# Designing a nanobody against a Microbotryum ABM domain protein

Our target is an ABM domain-containing protein from Microbotryum.

Target sequence: MAMPHPSYNEPFIQLALLTVKEGQGDLAQPLLSKVRQCAESDQEPRCLTFRTSRGSKEDGKGDEFTVYEEYASREALTVHRGLDAFLALANSGLIIKKELILGNEFK

Starting nanobody, numbered sequentially along the chain: QVQLVESGGGLVQPGGSLRLSCAASRSLFSMYIVGWYRQAPGKERESVASHFSDGLTIYADSVKGRFTISRDNAKNTVYLQMNSLKPEDTAVYYCTTLLYGGPGYSWGQGTQVTVSS

The predicted pose of the binder on its target:
Amino acid sequence: MAMPHPSYNEPFIQLALLTVKEGQGDLAQPLLSKVRQCAESDQEPRCLTFRTSRGSKEDGKGDEFTVYEEYASREALTVHRGLDAFLALANSGLIIKKELILGNEFK
Amino acid sequence: QVQLVESGGGLVQPGGSLRLSCAASRSLFSMYIVGWYRQAPGKERESVASHFSDGLTIYADSVKGRFTISRDNAKNTVYLQMNSLKPEDTAVYYCTTLLYGGPGYSWGQGTQVTVSS
């Protein structure tokens, strides 16, 4: 059953939960940092929010990352996924599990 | 496919300096990121410095202000200038790269840096 999604022209949230190959979080983090830099730049004027976090190494979660993303429209996400920064991370071979949760912000 | 050969490691006293070199078998323009990683005995490999194709550099907090990554595109060589060295910098240092288009990171064989009085 498909969840209700925002219209093509409405803002939405994507929460990305990424698991990287064991012991390789330090390789992934710079790539994800670059994705954030580009998302916060003039290359992606319709990416409204891009926040990155890494799991605590003390909890054994140093290979797990969370990304909170907000886009003005579905087109903005399509632009994001076409950029070198995104493709470099996606094609790095580092990500072994990815869960994407789509939603809408509420107050 | 890329070959990476590190050199410039050695024994140095605390407070000293070393410059590591990494010769690449392909143009640095084909490389999305080049970087230096290190591994001390009994520890996991950790990031030291990364240099993206557009000039962005990222350093581990433990080396900021002391280490500088740079590249010479004409010589296909990446450098790590290490100043104010400390015993905790003792490790095998690896050069690595991710080419545009993947498929994954390539690694050199490493060069030993030992900081000891």
């Amino acid at each position: 059953m498909a969840m209700p999604h925002p219209s093509y022209n409405e803002p939405f949230i994507q929460l990305a939960l990424l698991t990287v190959k064991e012991g390789q979080g330090d390789l992934a983090q710079p790539l994800l940092s670059k994705v954030r830099q580009c998302a916060e730049s003039d290359q992606e004027p319709r990416c409204l929010t891009f926040r990155t976090s890494r799991g605590s190494k003390e909890d054994g979660k140093g290979d797990e990352f969370t990304v909170y993303e907000e886009y003005a429209s579905r087109e903005a996400l399509t632009v994001h996924r076409g950029l070198d920064a995104f493709l470099a991370l996606a094609n790095s071979g580092l990500i072994i599990k990815k869960e994407l949760i789509l939603g809408n912000e509420f107050k | 496919q890329v070959q990476l050969v590190e050199s410039g490691g050695g024994l140095v006293q605390p407070g000293g300096s070393l410059r590591l070199s990494c010769a690449a078998s392909r143009s640095l323009f084909s490389m999305y990121i080049v970087g230096w990683y290190r591994q001390a005995p009994g520890k996991e490999r950790e990031s030291v410095a990364s240099h993206f194709s557009d000039g962005l550099t990222i350093y581990a907090d433990s080396v900021k202000g002391r280490f500088t990554i740079s590249r010479d595109n004409a010589k296909n060589t990446v450098y790590l200038q290490m100043n104010s060295l400390k015993p905790e910098d003792t490790a095998v240092y690896y050069c690595t790269t991710l080419l545009y288009g993947g498929p994954g990171y390539s690694w050199g064989q490493g060069t030993q840096v030992t900081v000891s009085s």

Every structure we discuss, and every verdict on whether binding rises, falls or holds, comes from computation rather than measurement.

## 1. I33F and F52E

We begin with I33F in the binder's CDR1 and F52E in CDR2, a candidate predicted to bind far more weakly than the starting design. Originally, I33 grazes the target's P30 and L31, while F52 rests against both and against K34. Afterwards, the model cannot place the binder reliably. Burying a charge on that largely nonpolar patch may be costly, but the added bulk at 33 could also matter.

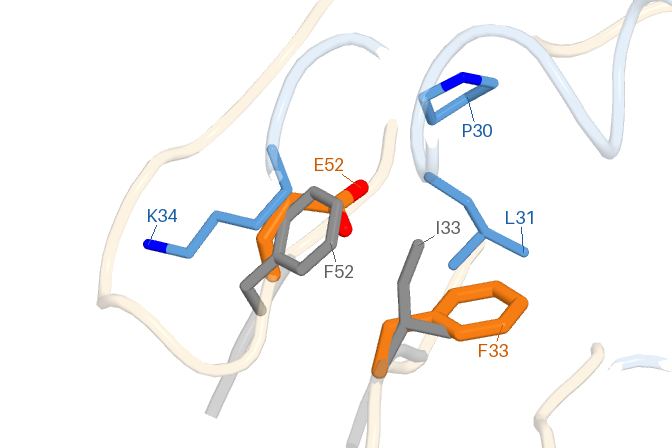
F52E and I33F are overlaid on the earlier pose near P30, L31 and K34, with old side chains gray, new ones orange and target residues blue. The close-ups each come from a single predicted structure, whose polar contacts are dashed; the discussion ignores those that don't recur across predictions.

## 2. Y32D and I33L

The predicted effect of Y32D and I33L, both in CDR1, is a large reduction in binding. The binder's Y32 lies against the target's L31 and A88, and with these replacements no dependable pose emerges. Aspartate seems a poor substitute for a ring on nonpolar side chains, though we cannot separate its effect from the leucine's.

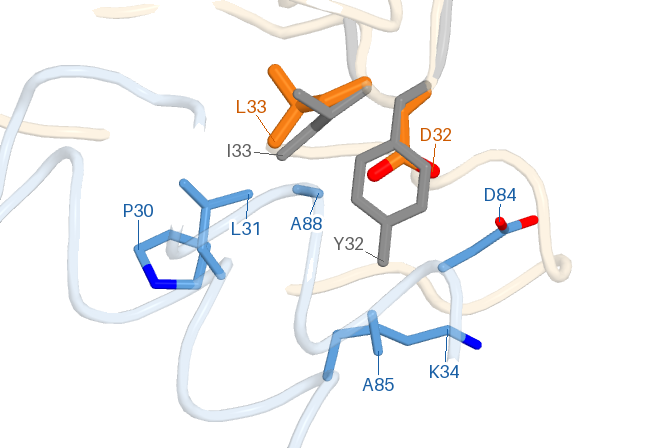
Y32D and I33L are overlaid on the earlier pose near target L31, D84 and A88.

## 3. S50Y and F52Y

After S50Y and F52Y in CDR2, the binder is predicted to bind more loosely. Its small S50 only brushes the target's P30, which F52 also covers. The new pose is uncertain, so crowding by the tyrosines around that proline is just a guess.

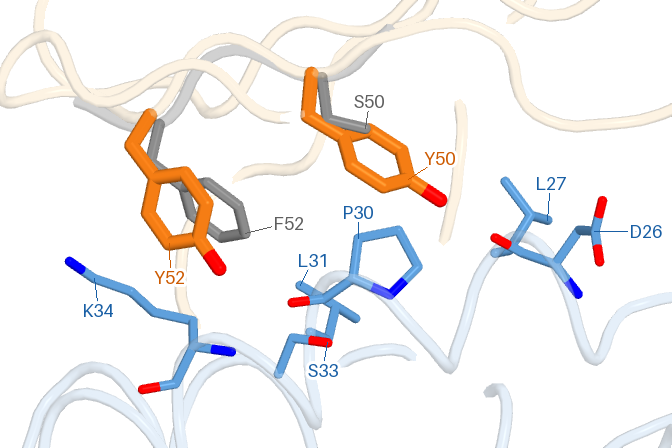
S50Y and F52Y are overlaid on the earlier pose near target P30, L31 and K34.

## 4. Y105V

The Y105V candidate is expected to bind much more weakly than the current lead, still our starting design. In CDR3, Y105 touches the target's L27, L31 and L94 and hydrogen-bonds to the L27 backbone. With valine, the model finds no convincing arrangement. Valine has no hydroxyl and is probably too short to span those leucines.

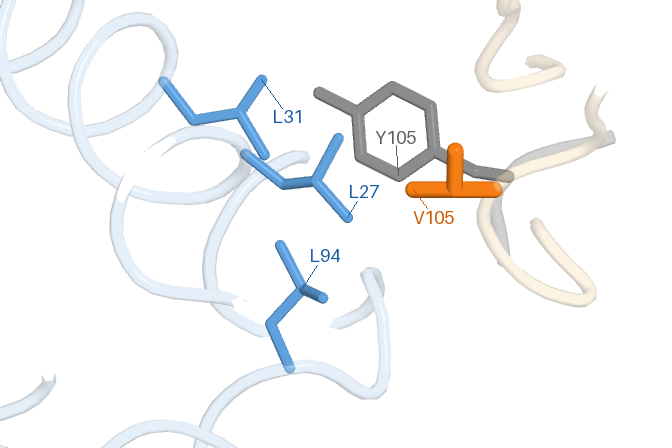
Y105V is shown beside target L27, L31 and L94.

## 5. L56F

Judged against the current lead, L56F in CDR2 is a predicted improvement. The leucine meets the target's Q37, while phenylalanine reaches K34 as well. Both target residues have polar tips on hydrocarbon stems, which a flat ring can plausibly lie along. We carry F56 forward.

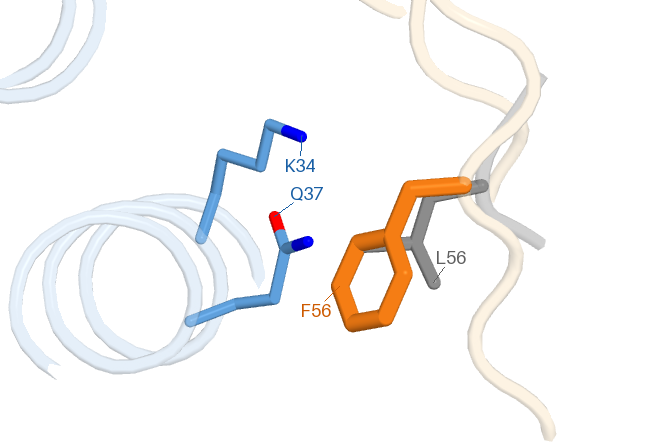
L56F is shown beside target K34 and Q37.

## 6. I33Y and P103S

After I33Y in CDR1 and P103S in CDR3, the binder is expected to bind tighter. Tyrosine keeps the isoleucine's contact with the target's L31. Proline skims the target's N91 and S92, and serine skims just N91. These contacts do not explain the gain, and neither replacement can claim it alone. Both join the current lead.

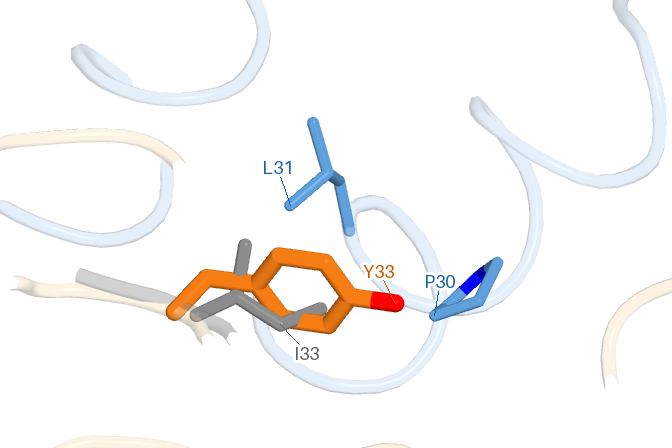
I33Y is shown beside target P30 and L31.

## 7. F29S

The F29S candidate is predicted to show stronger binding than the current lead. Neither side chain at this CDR1 position makes steady contact with the target, so the interface offers no explanation. An indirect effect on loop shape is possible. We keep S29.

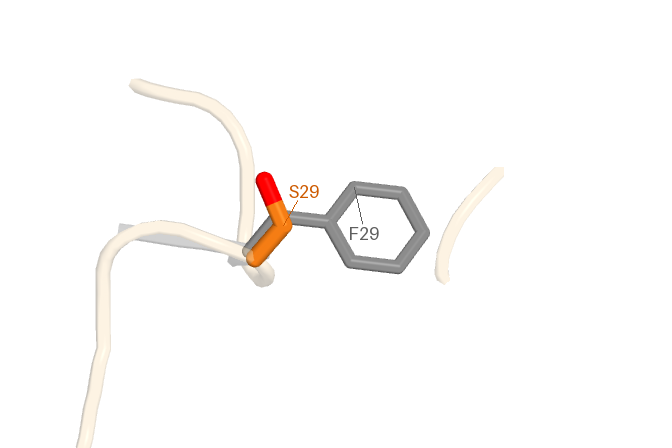
F29S is shown with no target residue close enough to draw.

## 8. S103Q

The computed effect of S103Q in CDR3 is about neutral. Serine lightly touches the target's N91 and S92, and glutamine only N91. At this edge of the interface, a longer polar side chain seems to find little to do. The current lead keeps S103.

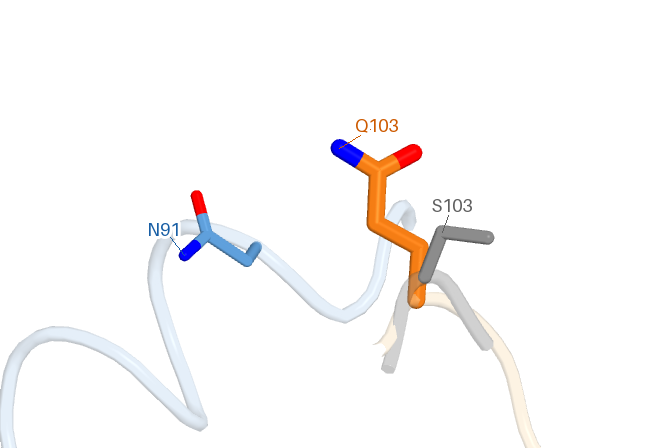
S103Q is shown beside target N91.

## 9. S50E and I58V

After S50E and I58V in CDR2, the binder is predicted to bind far more loosely. Both original residues face the target's P30, S50 faintly and I58 snugly, and the candidate has no trustworthy pose. A charge beside the proline could be responsible, as could the shorter side chain at 58.

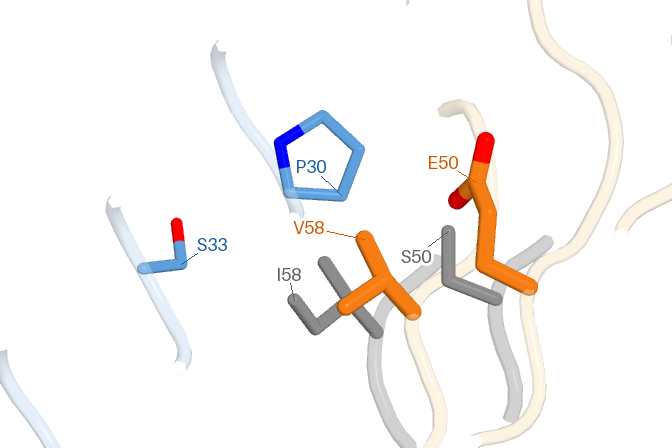
S50E and I58V are shown near target P30 and S33.

## 10. Y33L and I58E

With Y33L in CDR1 and I58E in CDR2, the candidate is expected to show weaker binding than the current lead. Leucine only grazes the target's L31, where tyrosine sat firmly. Glutamate gives up P30 and merely brushes the target's S33. Elsewhere, the binder's S47 gains contact with target D26, but its Y105 loses L94. Thinner nonpolar coverage probably explains the decline, and either replacement could contribute.

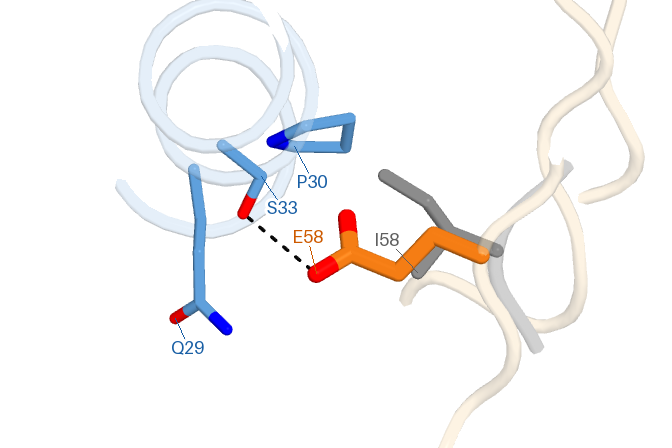
I58E is shown near target Q29, P30 and S33.

## 11. G102S and Y105W

The predicted effect of G102S and Y105W, both in CDR3, is an improvement. In the current lead, Y105 contacts the target's L27 and L94. Tryptophan covers L31 too, and trades the hydrogen bond to the L27 backbone for one to the S92 backbone. Like the glycine before it, S102 barely reaches the target, skimming N91 and now S92. Meanwhile, the binder's L98 shifts from target L31 to S92, and its Y32 loses D84.

A broad ring that donates a hydrogen bond looks well suited to this leucine patch, but we cannot isolate its share of the gain. Both replacements go forward.

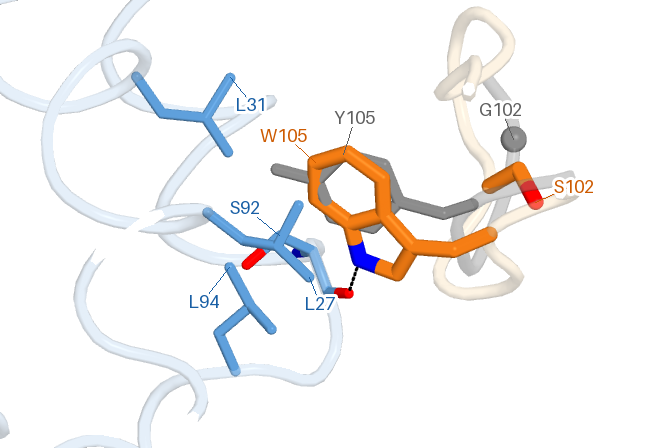
Y105W and G102S are shown near target L27, L31, S92 and L94.

## 12. F52W

After F52W in CDR2, the modelled binding is much looser. Tryptophan still touches the target's P30, L31 and K34, as phenylalanine does. But look at the rest of the binder: I58 loses target P30 and L98 loses S92, although Y32 regains D84. The larger ring may keep its own contacts while disturbing the fit around it.

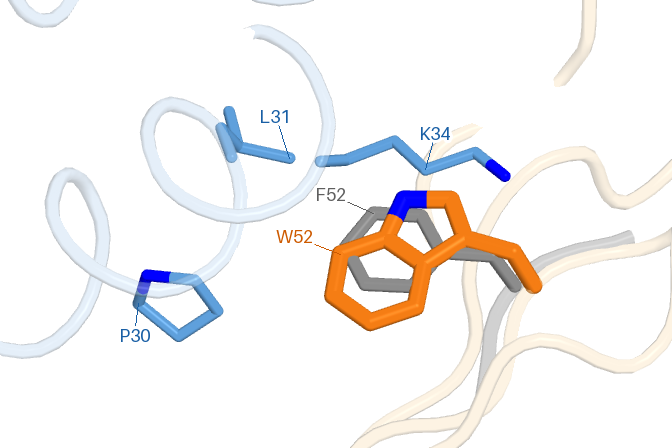
F52W is shown beside target P30, L31 and K34.

## 13. F52I

The F52I candidate is predicted to bind far more weakly than the current lead. Isoleucine retains the target's P30 and K34 but misses L31. The binder's Y32, S47 and S50 pick up target L31, D26 and P30 respectively, apparently without compensating. Since larger and smaller side chains both fare badly, this site seems to select for phenylalanine's shape as well as its nonpolar character.

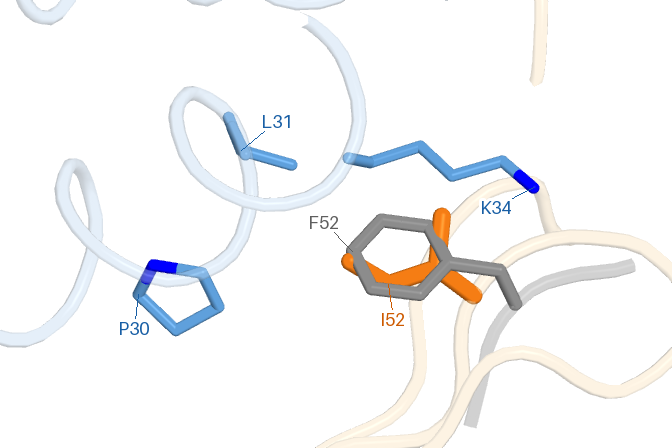
F52I is shown beside target P30, L31 and K34.

## 14. S103N and W105L

The modelled effect of S103N and W105L in CDR3 is a reduction in binding. Leucine keeps only the target's L27, losing L31, L94 and the hydrogen bond to S92. Position 103 goes from skimming target N91, S92 and G93 to skimming N91 alone, and the binder's L98 moves from S92 to A88. The missing ring is the likelier cause, given our result with valine, though this pair does not prove it.

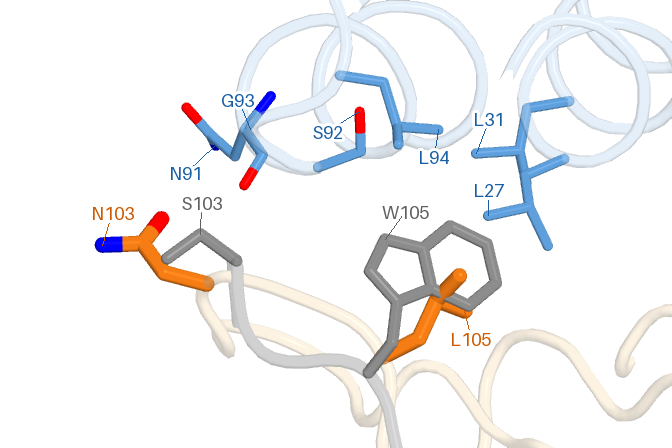
W105L and S103N are shown near target L27, L31, N91, S92 and L94.

## 15. F56L and I58G

After F56L and I58G in CDR2, the binder is expected to bind far more loosely, and it settles into a different pose. Position 56 leaves the target's K34 and Q37 for P30. Position 58 leaves P30 and only brushes D26 and L27. Shrinking both side chains may remove the support that holds this loop against the helix.

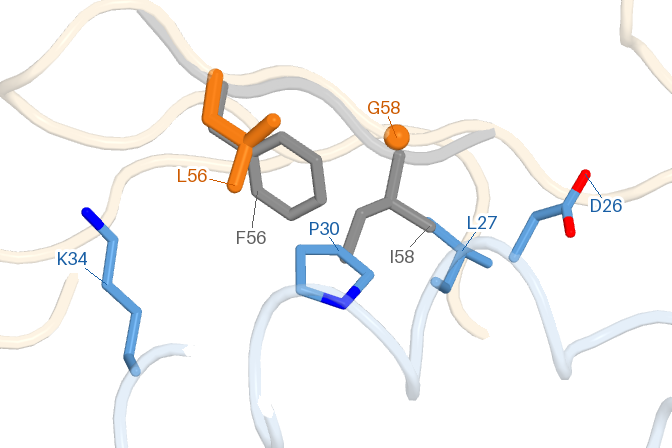
F56L and I58G are shown near target D26, L27, P30 and K34, with the old binder overlaid on the new pose.

## 16. D54G and L98I

With D54G in CDR2 and L98I in CDR3, the candidate is predicted to show much weaker binding than the current lead. The binder's D54 forms a salt bridge with the target's K34, and its L98 rests against S92. The candidate cannot be positioned with confidence. Glycine cannot supply that charge, while isoleucine branches closer to the backbone than leucine, and either could do the damage.

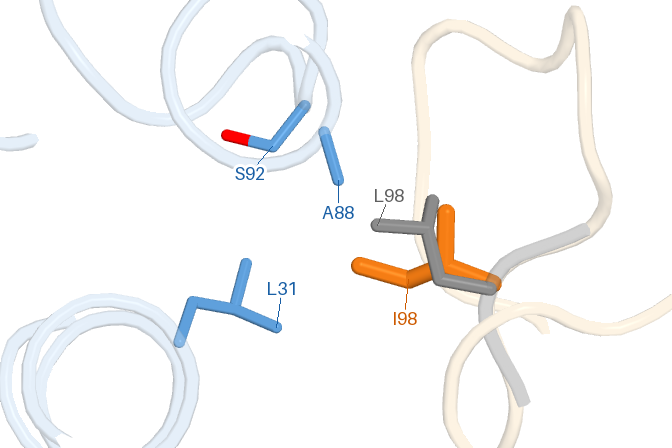
L98I is overlaid on the earlier pose near target L31, A88 and S92.

## What this target wants

Our best design is candidate 11, carrying F29S, I33Y, L56F, G102S, P103S and Y105W. It is predicted to bind far better than the start, with a confidently modelled interface.

Final sequence: QVQLVESGGGLVQPGGSLRLSCAASRSLSSMYYVGWYRQAPGKERESVASHFSDGFTIYADSVKGRFTISRDNAKNTVYLQMNSLKPEDTAVYYCTTLLYGSSGWSWGQGTQVTVSS

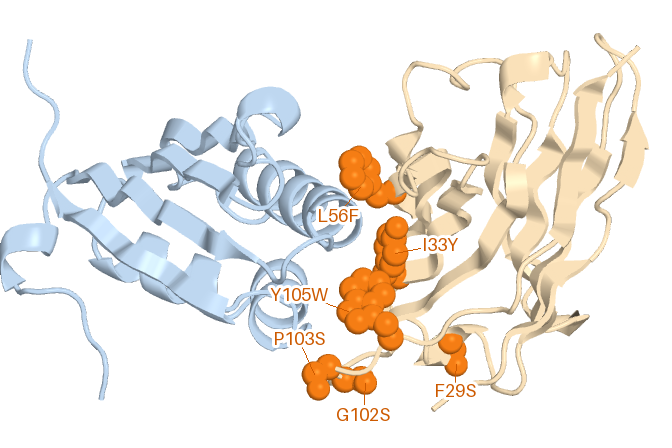
The final complex shows the target in pale blue, the binder in pale orange and side chains that differ from the start as orange spheres.

The predictions favor aromatic coverage of the target's helical face. At binder position 105, that means a large ring with a hydrogen-bond donor, spanning target L27, L31 and L94. Position 52 prefers phenylalanine over P30, L31 and K34, and position 56 benefits from a ring along K34 and Q37. Serine is favored at 29 for unclear reasons, while 103 accepts serine or glutamine.

The best model also sets binder Y33 against target P30 and L31, Y32 against A88, I58 against P30 and L98 against S92, with D54 pairing with K34. These were changed only in pairs, so their individual importance is less certain. In the untested framework, Y37 and S47 hydrogen-bond with target D26, while Y37 and W107 contact L27.

The predictions argue against resizing binder position 52 or putting a smaller aliphatic side chain at 105. More tentatively, they discourage shortening 58, removing the charge at 54, and placing acidic residues at 32, 50, 52 or 58, where the target offers mostly nonpolar surface.